Side-chain swaps in a nanobody against a bacterial chemotaxis protein

The target, a bacterial chemotaxis protein: MSKDSKTLLVGIFDQLRVLRATVAELESVAEIEVDALRGRQTVDVDDSIHLSFMKLQDQIGEMEETLATIAEATGEIPKL

The starting nanobody (both chains numbered sequentially): QVQLQESGGGLVAAGGSLRLSCAASGNISYLALMGWYRQAPGKERELVASIFRSGKAKYADSVKGRFTISRDNAKNTVYLAMASLKPEDTAVYYCAALENLAALLGAKDGDDYDYWGQGTQVTVSS

Computed backbone of the complex, before any changes:
């Protein structure tokens, strides 16, 4: 494929990776706030927040996997 | 700073089964792709199977229908269930893991994985 195609793929992959890292940072901040309330709850609230962040991480990851499948089909990534 | 440790290799008769495991440990943030490679004496290392974090798996033609790759994301562990083993499957099997799929862009061989295990020997006797 052309150099422009590879450059765009690199750019999109990088943006998705940064988004994933930023989401992980947001989860870390949220966990600190919940830890500050420790002792008041052993409830599903912490589990529900964690599951929501896991789903968001999974969705971003699936975008990366779809992009890799496209890149494989165009010859930019070797057969996986 | 991730370490991969394989287990489950050994000696097995042709037609038999083995299950390899590979556990990742250390400061793990995200493993987008995990896989198994193998290298037989006098041959180049080859991809056996790979699996995305989503569970989507890919296989080399030589092992389709006989091997199954799976992963447990909570344990950061990848497995290779090997059935109907043939002497041609004799090799050192290596676990590999990759954090960022972008590293595969422009790759020619399978050397762009971030982490590699030390290998586990699988020997299939005829």
């Amino acid at each position: 494929m052309s150099k422009d195609s590879k450059t765009l793929l690199v750019g999109i992959f990088d943006q998705l990776r940064v988004l994933r890292a930023t989401v992980a940072e947001l989860e870390s901040v949220a966990e600190i706030e919940v830890d500050a309330l420790r002792g008041r709850q052993t409830v599903d609230v912490d589990d529900s927040i964690h599951l929501s962040f896991m789903k968001l991480q999974d969705q971003i990851g699936e975008m990366e996997e779809t992009l890799a499948t496209i890149a494989e089909a165009t010859g930019e990534i070797p057969k996986l | 700073q991730v370490q991969l440790q394989e287990s489950g290799g050994g000696l097995v008769a042709a037609g038999g089964s083995l299950r390899l495991s590979c556990a990742a440990s250390g400061n793990i943030s995200y493993l987008a792709l995990m896989g198994w490679y193998r290298q037989a004496p006098g041959k180049e290392r080859e991809l056996v199977a790979s699996i995305f974090r989503s569970g989507k798996a890919k296989y080399a033609d030589s092992v389709k229908g006989r091997f199954t790759i799976s992963r447990d994301n909570a344990k950061n562990t990848v497995y290779l269930a090997m059935a109907s083993l043939k002497p041609e499957d004799t090799a050192v099997y290596y676990c590999a893991a990759l954090e960022n799929l972008a590293a595969l862009l422009g790759a020619k061989d399978g050397d762009d994985y971030d982490y590699w295990g030390q290998g586990t020997q699988v020997t299939v006797s005829s």

All structures and outcomes here are computed, and none has been confirmed by experiment.

The first variant is N100L, in the binder's CDR3, where the asparagine rests against target R17. Carrying N100L, the binder is predicted to bind far worse than the starting design, which remains the reference. The model finds no reliable placement for it, so I can only guess that leucine is too greasy for this charged spot.

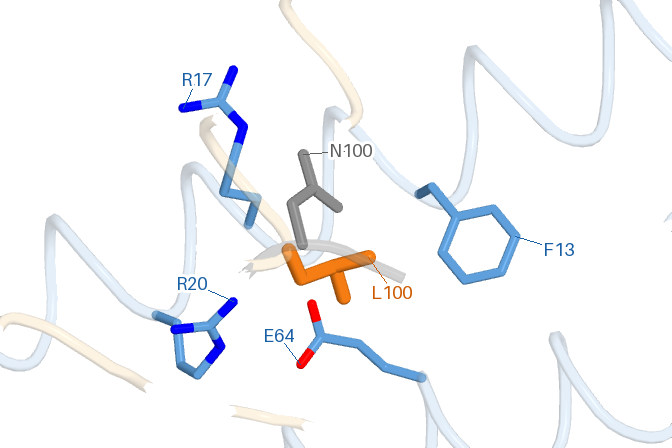
N100L laid onto the earlier pose near F13, R17, R20 and E64, with the old side chain gray, the new one orange and target residues blue. Throughout, dashed lines are the polar contacts of just the one model drawn; only those that persist from model to model count as bonds in the text.

In CDR2, S54G removes a serine that hydrogen-bonds to target E65 through both backbone and side chain. Scored against the target, this variant shows a predicted loss in affinity. Glycine only grazes E65, and the neighboring binder residue R53 loses its backbone bond there too. Glycine's flexibility may loosen the turn.

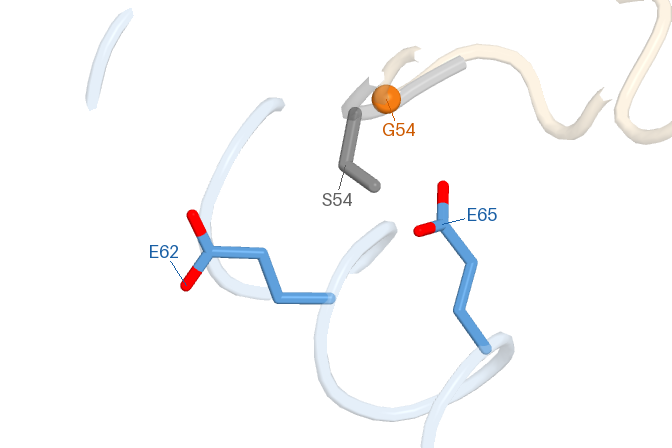
S54G beside target E62 and E65.

L101W changes a CDR3 leucine lying against target F13, E64 and E65. Swapping it in is expected to leave a stronger binder, and this becomes the reference. Tryptophan keeps F13 and E64, gives up E65, and reaches A68, I77 and L80. The broad ring probably fills a mostly nonpolar space that leucine cannot span.

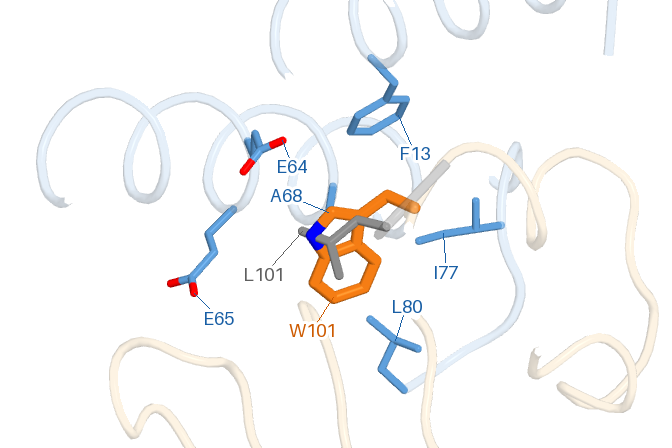
L101W among target F13, E64, E65, A68, I77 and L80.

Next come Y30W and K108R together. The CDR1 tyrosine leans on target R20 and hydrogen-bonds to E64, while the CDR3 lysine has no lasting contact. The predicted effect is stronger binding, so both are carried forward. W30 trades the hydrogen bond for packing against Q57 and keeps R20, whereas R108 stays uninvolved. That points toward the larger ring, though neither swap is tried alone.

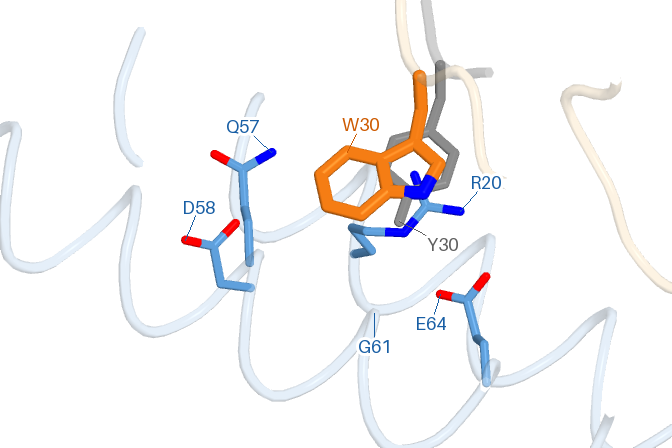
Y30W near target R20, Q57 and E64.

F52I with L105R alters two nonpolar contacts. F52 in CDR2 sits against target E65 and L80, and L105 in CDR3 touches K6, L9, V10, F13, E76 and I77. The computed binding call is a large loss, with no dependable pose. An arginine among those greasy residues, close to K6, is a plausible cause, but losing the ring at 52 could matter as well.

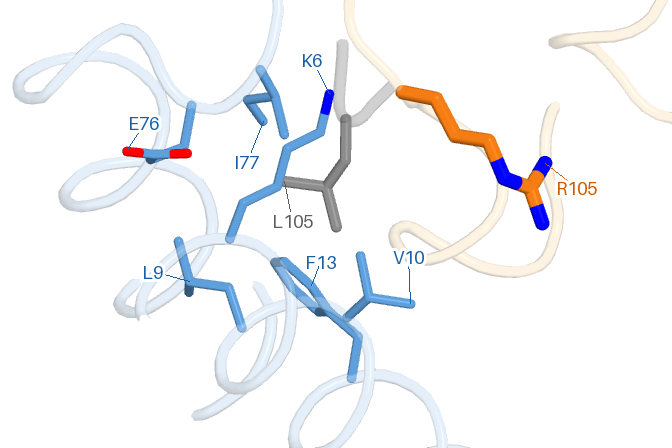
L105R near target K6, L9, V10, F13, E76 and I77.

K58L replaces a CDR2 lysine that forms a salt bridge with target E72 and lies against L80. Carrying K58L, the binder is predicted to bind like the reference, and the swap is not kept. Leucine retains only the L80 contact, so the salt bridge seems dispensable.

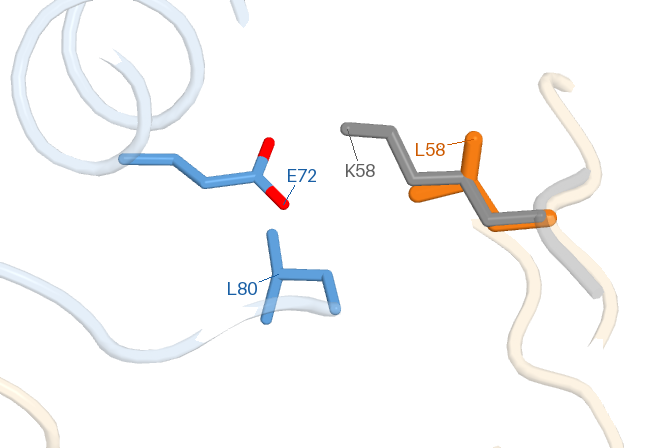
K58L beside target E72 and L80.

F52P with L105F returns to the ring against target E65 and L80 and the leucine on the patch around V10. This variant shows a large predicted loss in affinity. Proline misses L80. F105 keeps leucine's contacts and adds A71, but binder G106 loses its backbone hydrogen bond to target E76. Either a distorted CDR2 or a crowded CDR3 could be responsible.

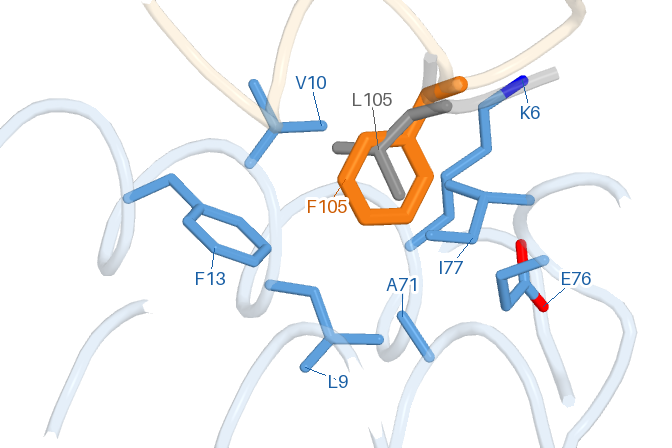
L105F among target K6, L9, V10, F13, A71, E76 and I77.

F52L with K56S changes the same ring over target E65 and L80, plus a CDR2 lysine that brushes T69. Swapping these in is expected to leave a weaker binder. L52 reaches E65 but not L80, and S56 holds on to nothing. Binder L33 and L104 pick up L80, apparently without making up the difference. The missing ring is my main suspect, since K56 touches so little.

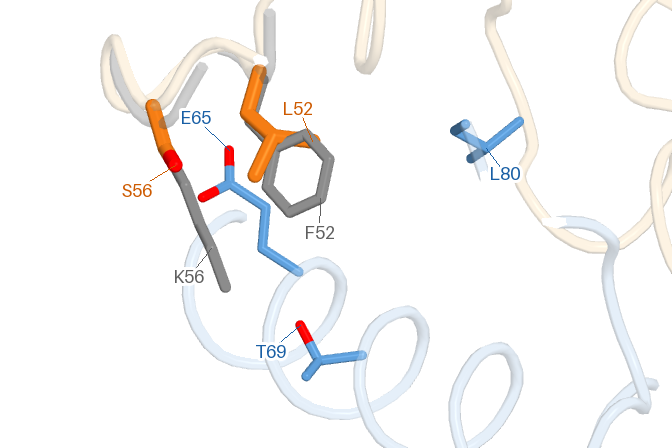
F52L and K56S near target E65, T69 and L80.

A102T and A107Y replace CDR3 alanines that touch target F13 and P78, respectively. The predicted effect is that binding gets neither stronger nor weaker, so the reference stands. T102 adds V10, while Y107 has no persistent contact and the G106 bond to target E76 disappears. Gains and losses may cancel.

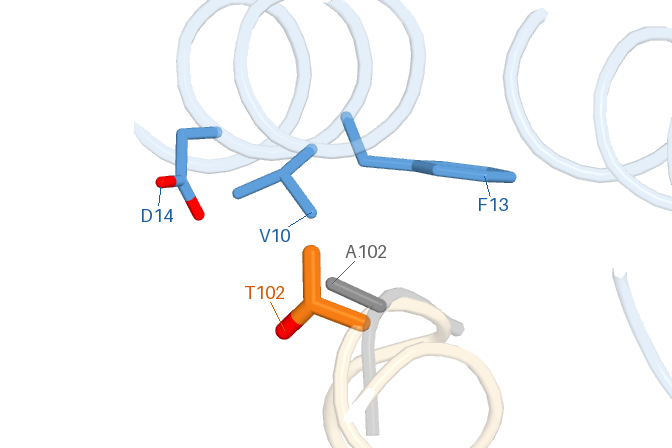
A102T near target V10, F13 and D14.

S50G and K56R change CDR2 residues that only skim target L80 and T69, respectively. The modelled binding call is a loss. R56 gains a hydrogen bond to T69, but G50 loses touch with the target and binder framework residue L47 comes off L80. Poorer packing around L80 may outweigh the new bond.

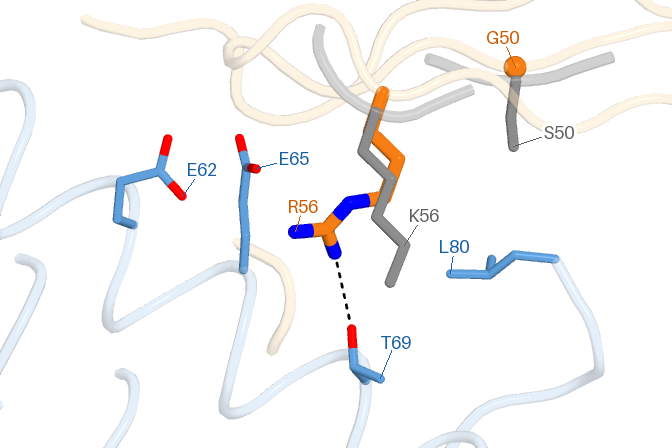
K56R and S50G near target E65, T69 and L80.

L105V with D112G shortens the leucine spanning target K6, L9, V10, F13, E76 and I77, and removes a CDR3 aspartate with no stable contact. Carrying both, the binder is predicted to bind better, and it becomes the reference. Valine keeps the first four contacts, binder N100 gains a hydrogen bond to target D14, and binder A102 moves from F13 to V10. G112 stays off the target. The loop may settle better, but the credit cannot be divided.

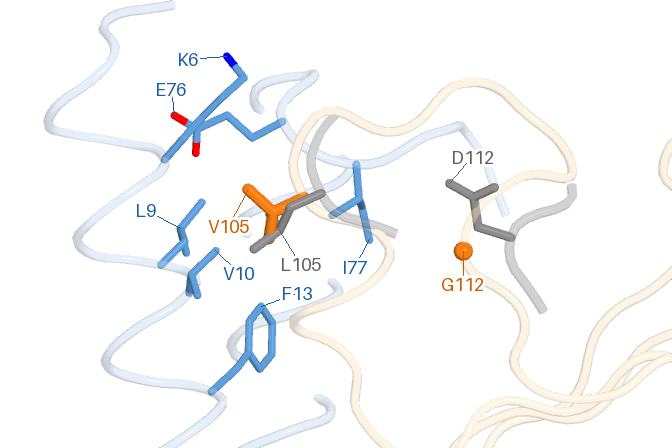
L105V near target K6, L9, V10, F13, E76 and I77.

W101F with A102F changes the tryptophan against target F13, E64, A68 and L80, and the alanine against V10. This variant shows essentially no change in predicted affinity and is not adopted. F101 exchanges L80 for E65, and F102 spreads over V10, F13 and D14. Binder N100 loses both D14 and R17, which may offset the added packing.

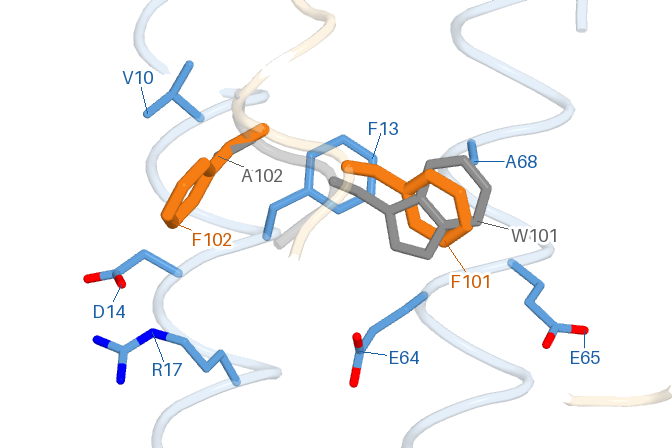
W101F and A102F near target V10, F13, D14, R17, E64 and A68.

F52W with K58G enlarges the ring on target E65 and L80 and deletes the side chain bridging to E72. Swapping these in is expected to leave a much weaker binder. W52 adds A68, but G58 hardly reaches L80, and binder W101 stops packing against target E64 and L80. The bigger ring may displace W101, or glycine may destabilize CDR2. The lost salt bridge is an unlikely explanation, given K58L.

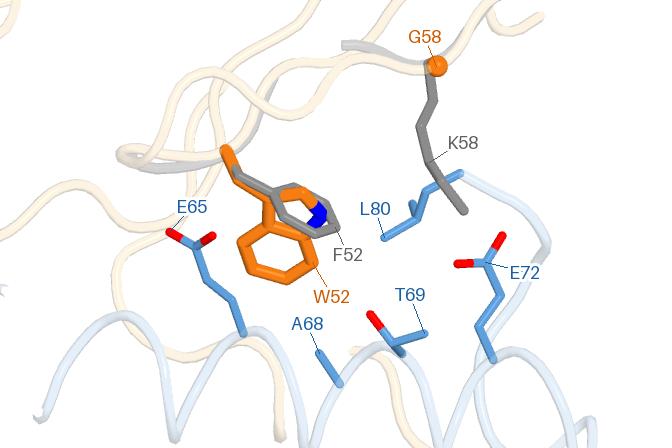
F52W and K58G near target E65, A68, E72 and L80.

K58E with V105H reverses the charge facing target E72 and replaces the valine on K6, L9, V10 and F13. The predicted effect is much weaker binding. E58 sits close to E72, where the like charges should repel. H105 retains only K6 and V10, and the G106 bond to target E76 is lost. Both swaps plausibly hurt.

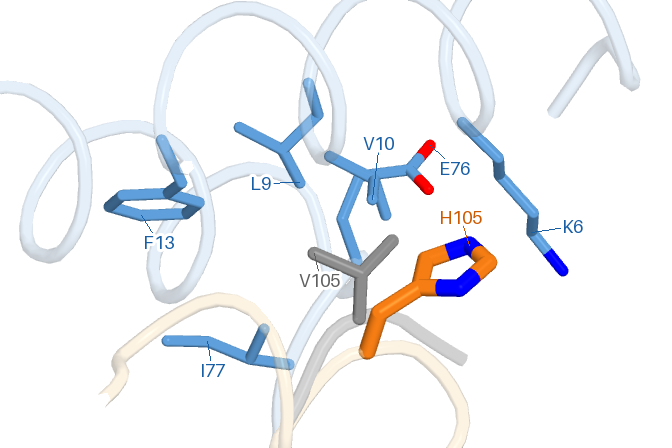
V105H near target K6, L9, V10 and F13.

L33F with L104V changes a CDR1 leucine at the fringe of target L80 and a CDR3 leucine against I77. The computed binding call is a loss. F33 now packs against L80, V104 keeps I77, and binder W101 and V105 reach I77 too. These contacts do not explain the drop.

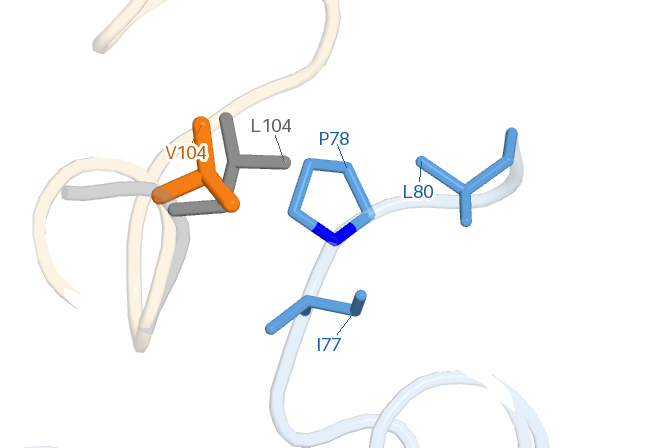
L104V near target I77, P78 and L80.

S54L with K58S removes the hydroxyl bonded to target E65 and the lysine on E72 and L80. Carrying these, the binder is predicted to bind about as well as the reference, which stays. S58 just brushes L80, while L54 keeps the backbone bond to E65 and packs against G61, E62 and E65. Set beside S54G, this suggests that the backbone bond and some side chain matter more than the hydroxyl itself.

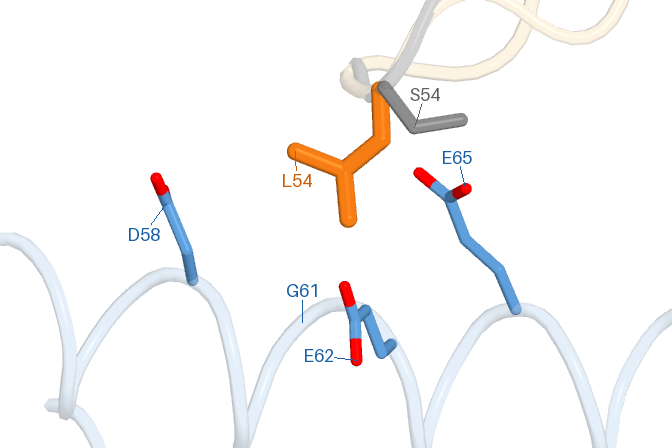
S54L near target G61, E62 and E65.

L104D with G106L changes the leucine on target I77 and the glycine whose backbone bonds to E76. This variant shows a predicted loss in affinity. The pose shifts: D104 makes no lasting contact, L106 trades the backbone bond for L9, V10 and I77, and binder F52 and K58 leave target L80. Aspartate probably suits I77 poorly, and a side chain at 106 may force the repositioning.

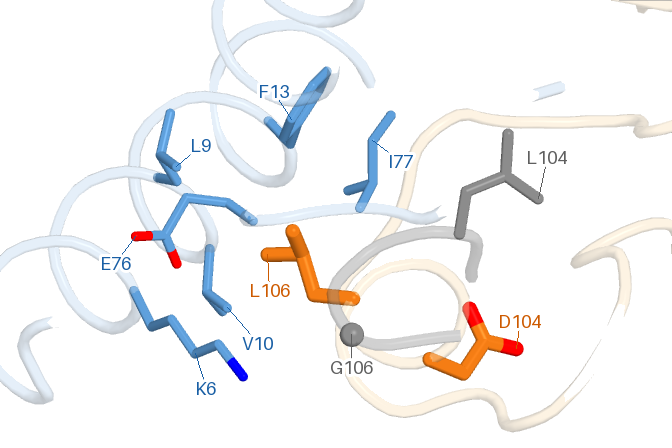
G106L and L104D near target L9, V10, E76 and I77, with the old binder laid onto the new pose.

The best design overall carries Y30W, L101W, L105V, K108R and D112G. It is predicted to bind far better than the start, with a confidently modelled interface.

Its sequence: QVQLQESGGGLVAAGGSLRLSCAASGNISWLALMGWYRQAPGKERELVASIFRSGKAKYADSVKGRFTISRDNAKNTVYLAMASLKPEDTAVYYCAALENWAALVGARDGDGYDYWGQGTQVTVSS

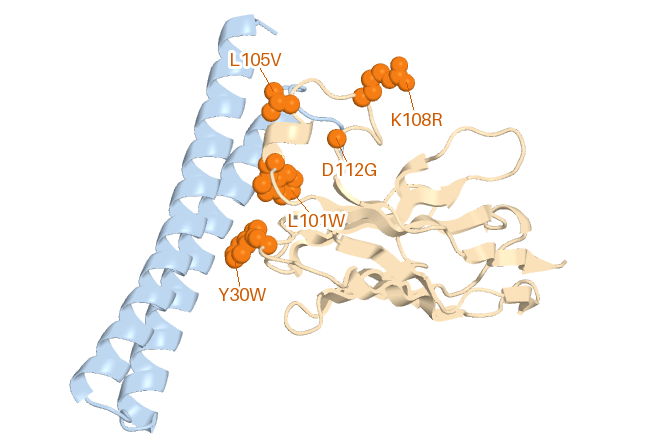
The final complex, target pale blue and binder pale orange, with side chains that differ from the start as orange spheres.

For this target, the predictions favor a large aromatic at binder position 101 against target F13, A68 and L80, the one gain traced to a single swap. They also favor a compact nonpolar residue at 105 on target L9, V10 and F13, leucine at 104 on I77, and tryptophan at 30 against R20 and Q57. Phenylalanine looks preferable at 52, over target L80: every variant replacing it is predicted to fare worse, though each carries a second swap.

On the polar side, the predictions favor N100 by target D14 and R17, backbone bonds from R53 and S54 to target E65, and G106 bonded to target E76. Position 58 can do without its salt bridge. They argue against leucine at 100 and glycine at 54 and, on the weaker evidence of paired swaps, against glycine at 50 or 58, an acid at 58 or 104, and bulky or polar residues at 105.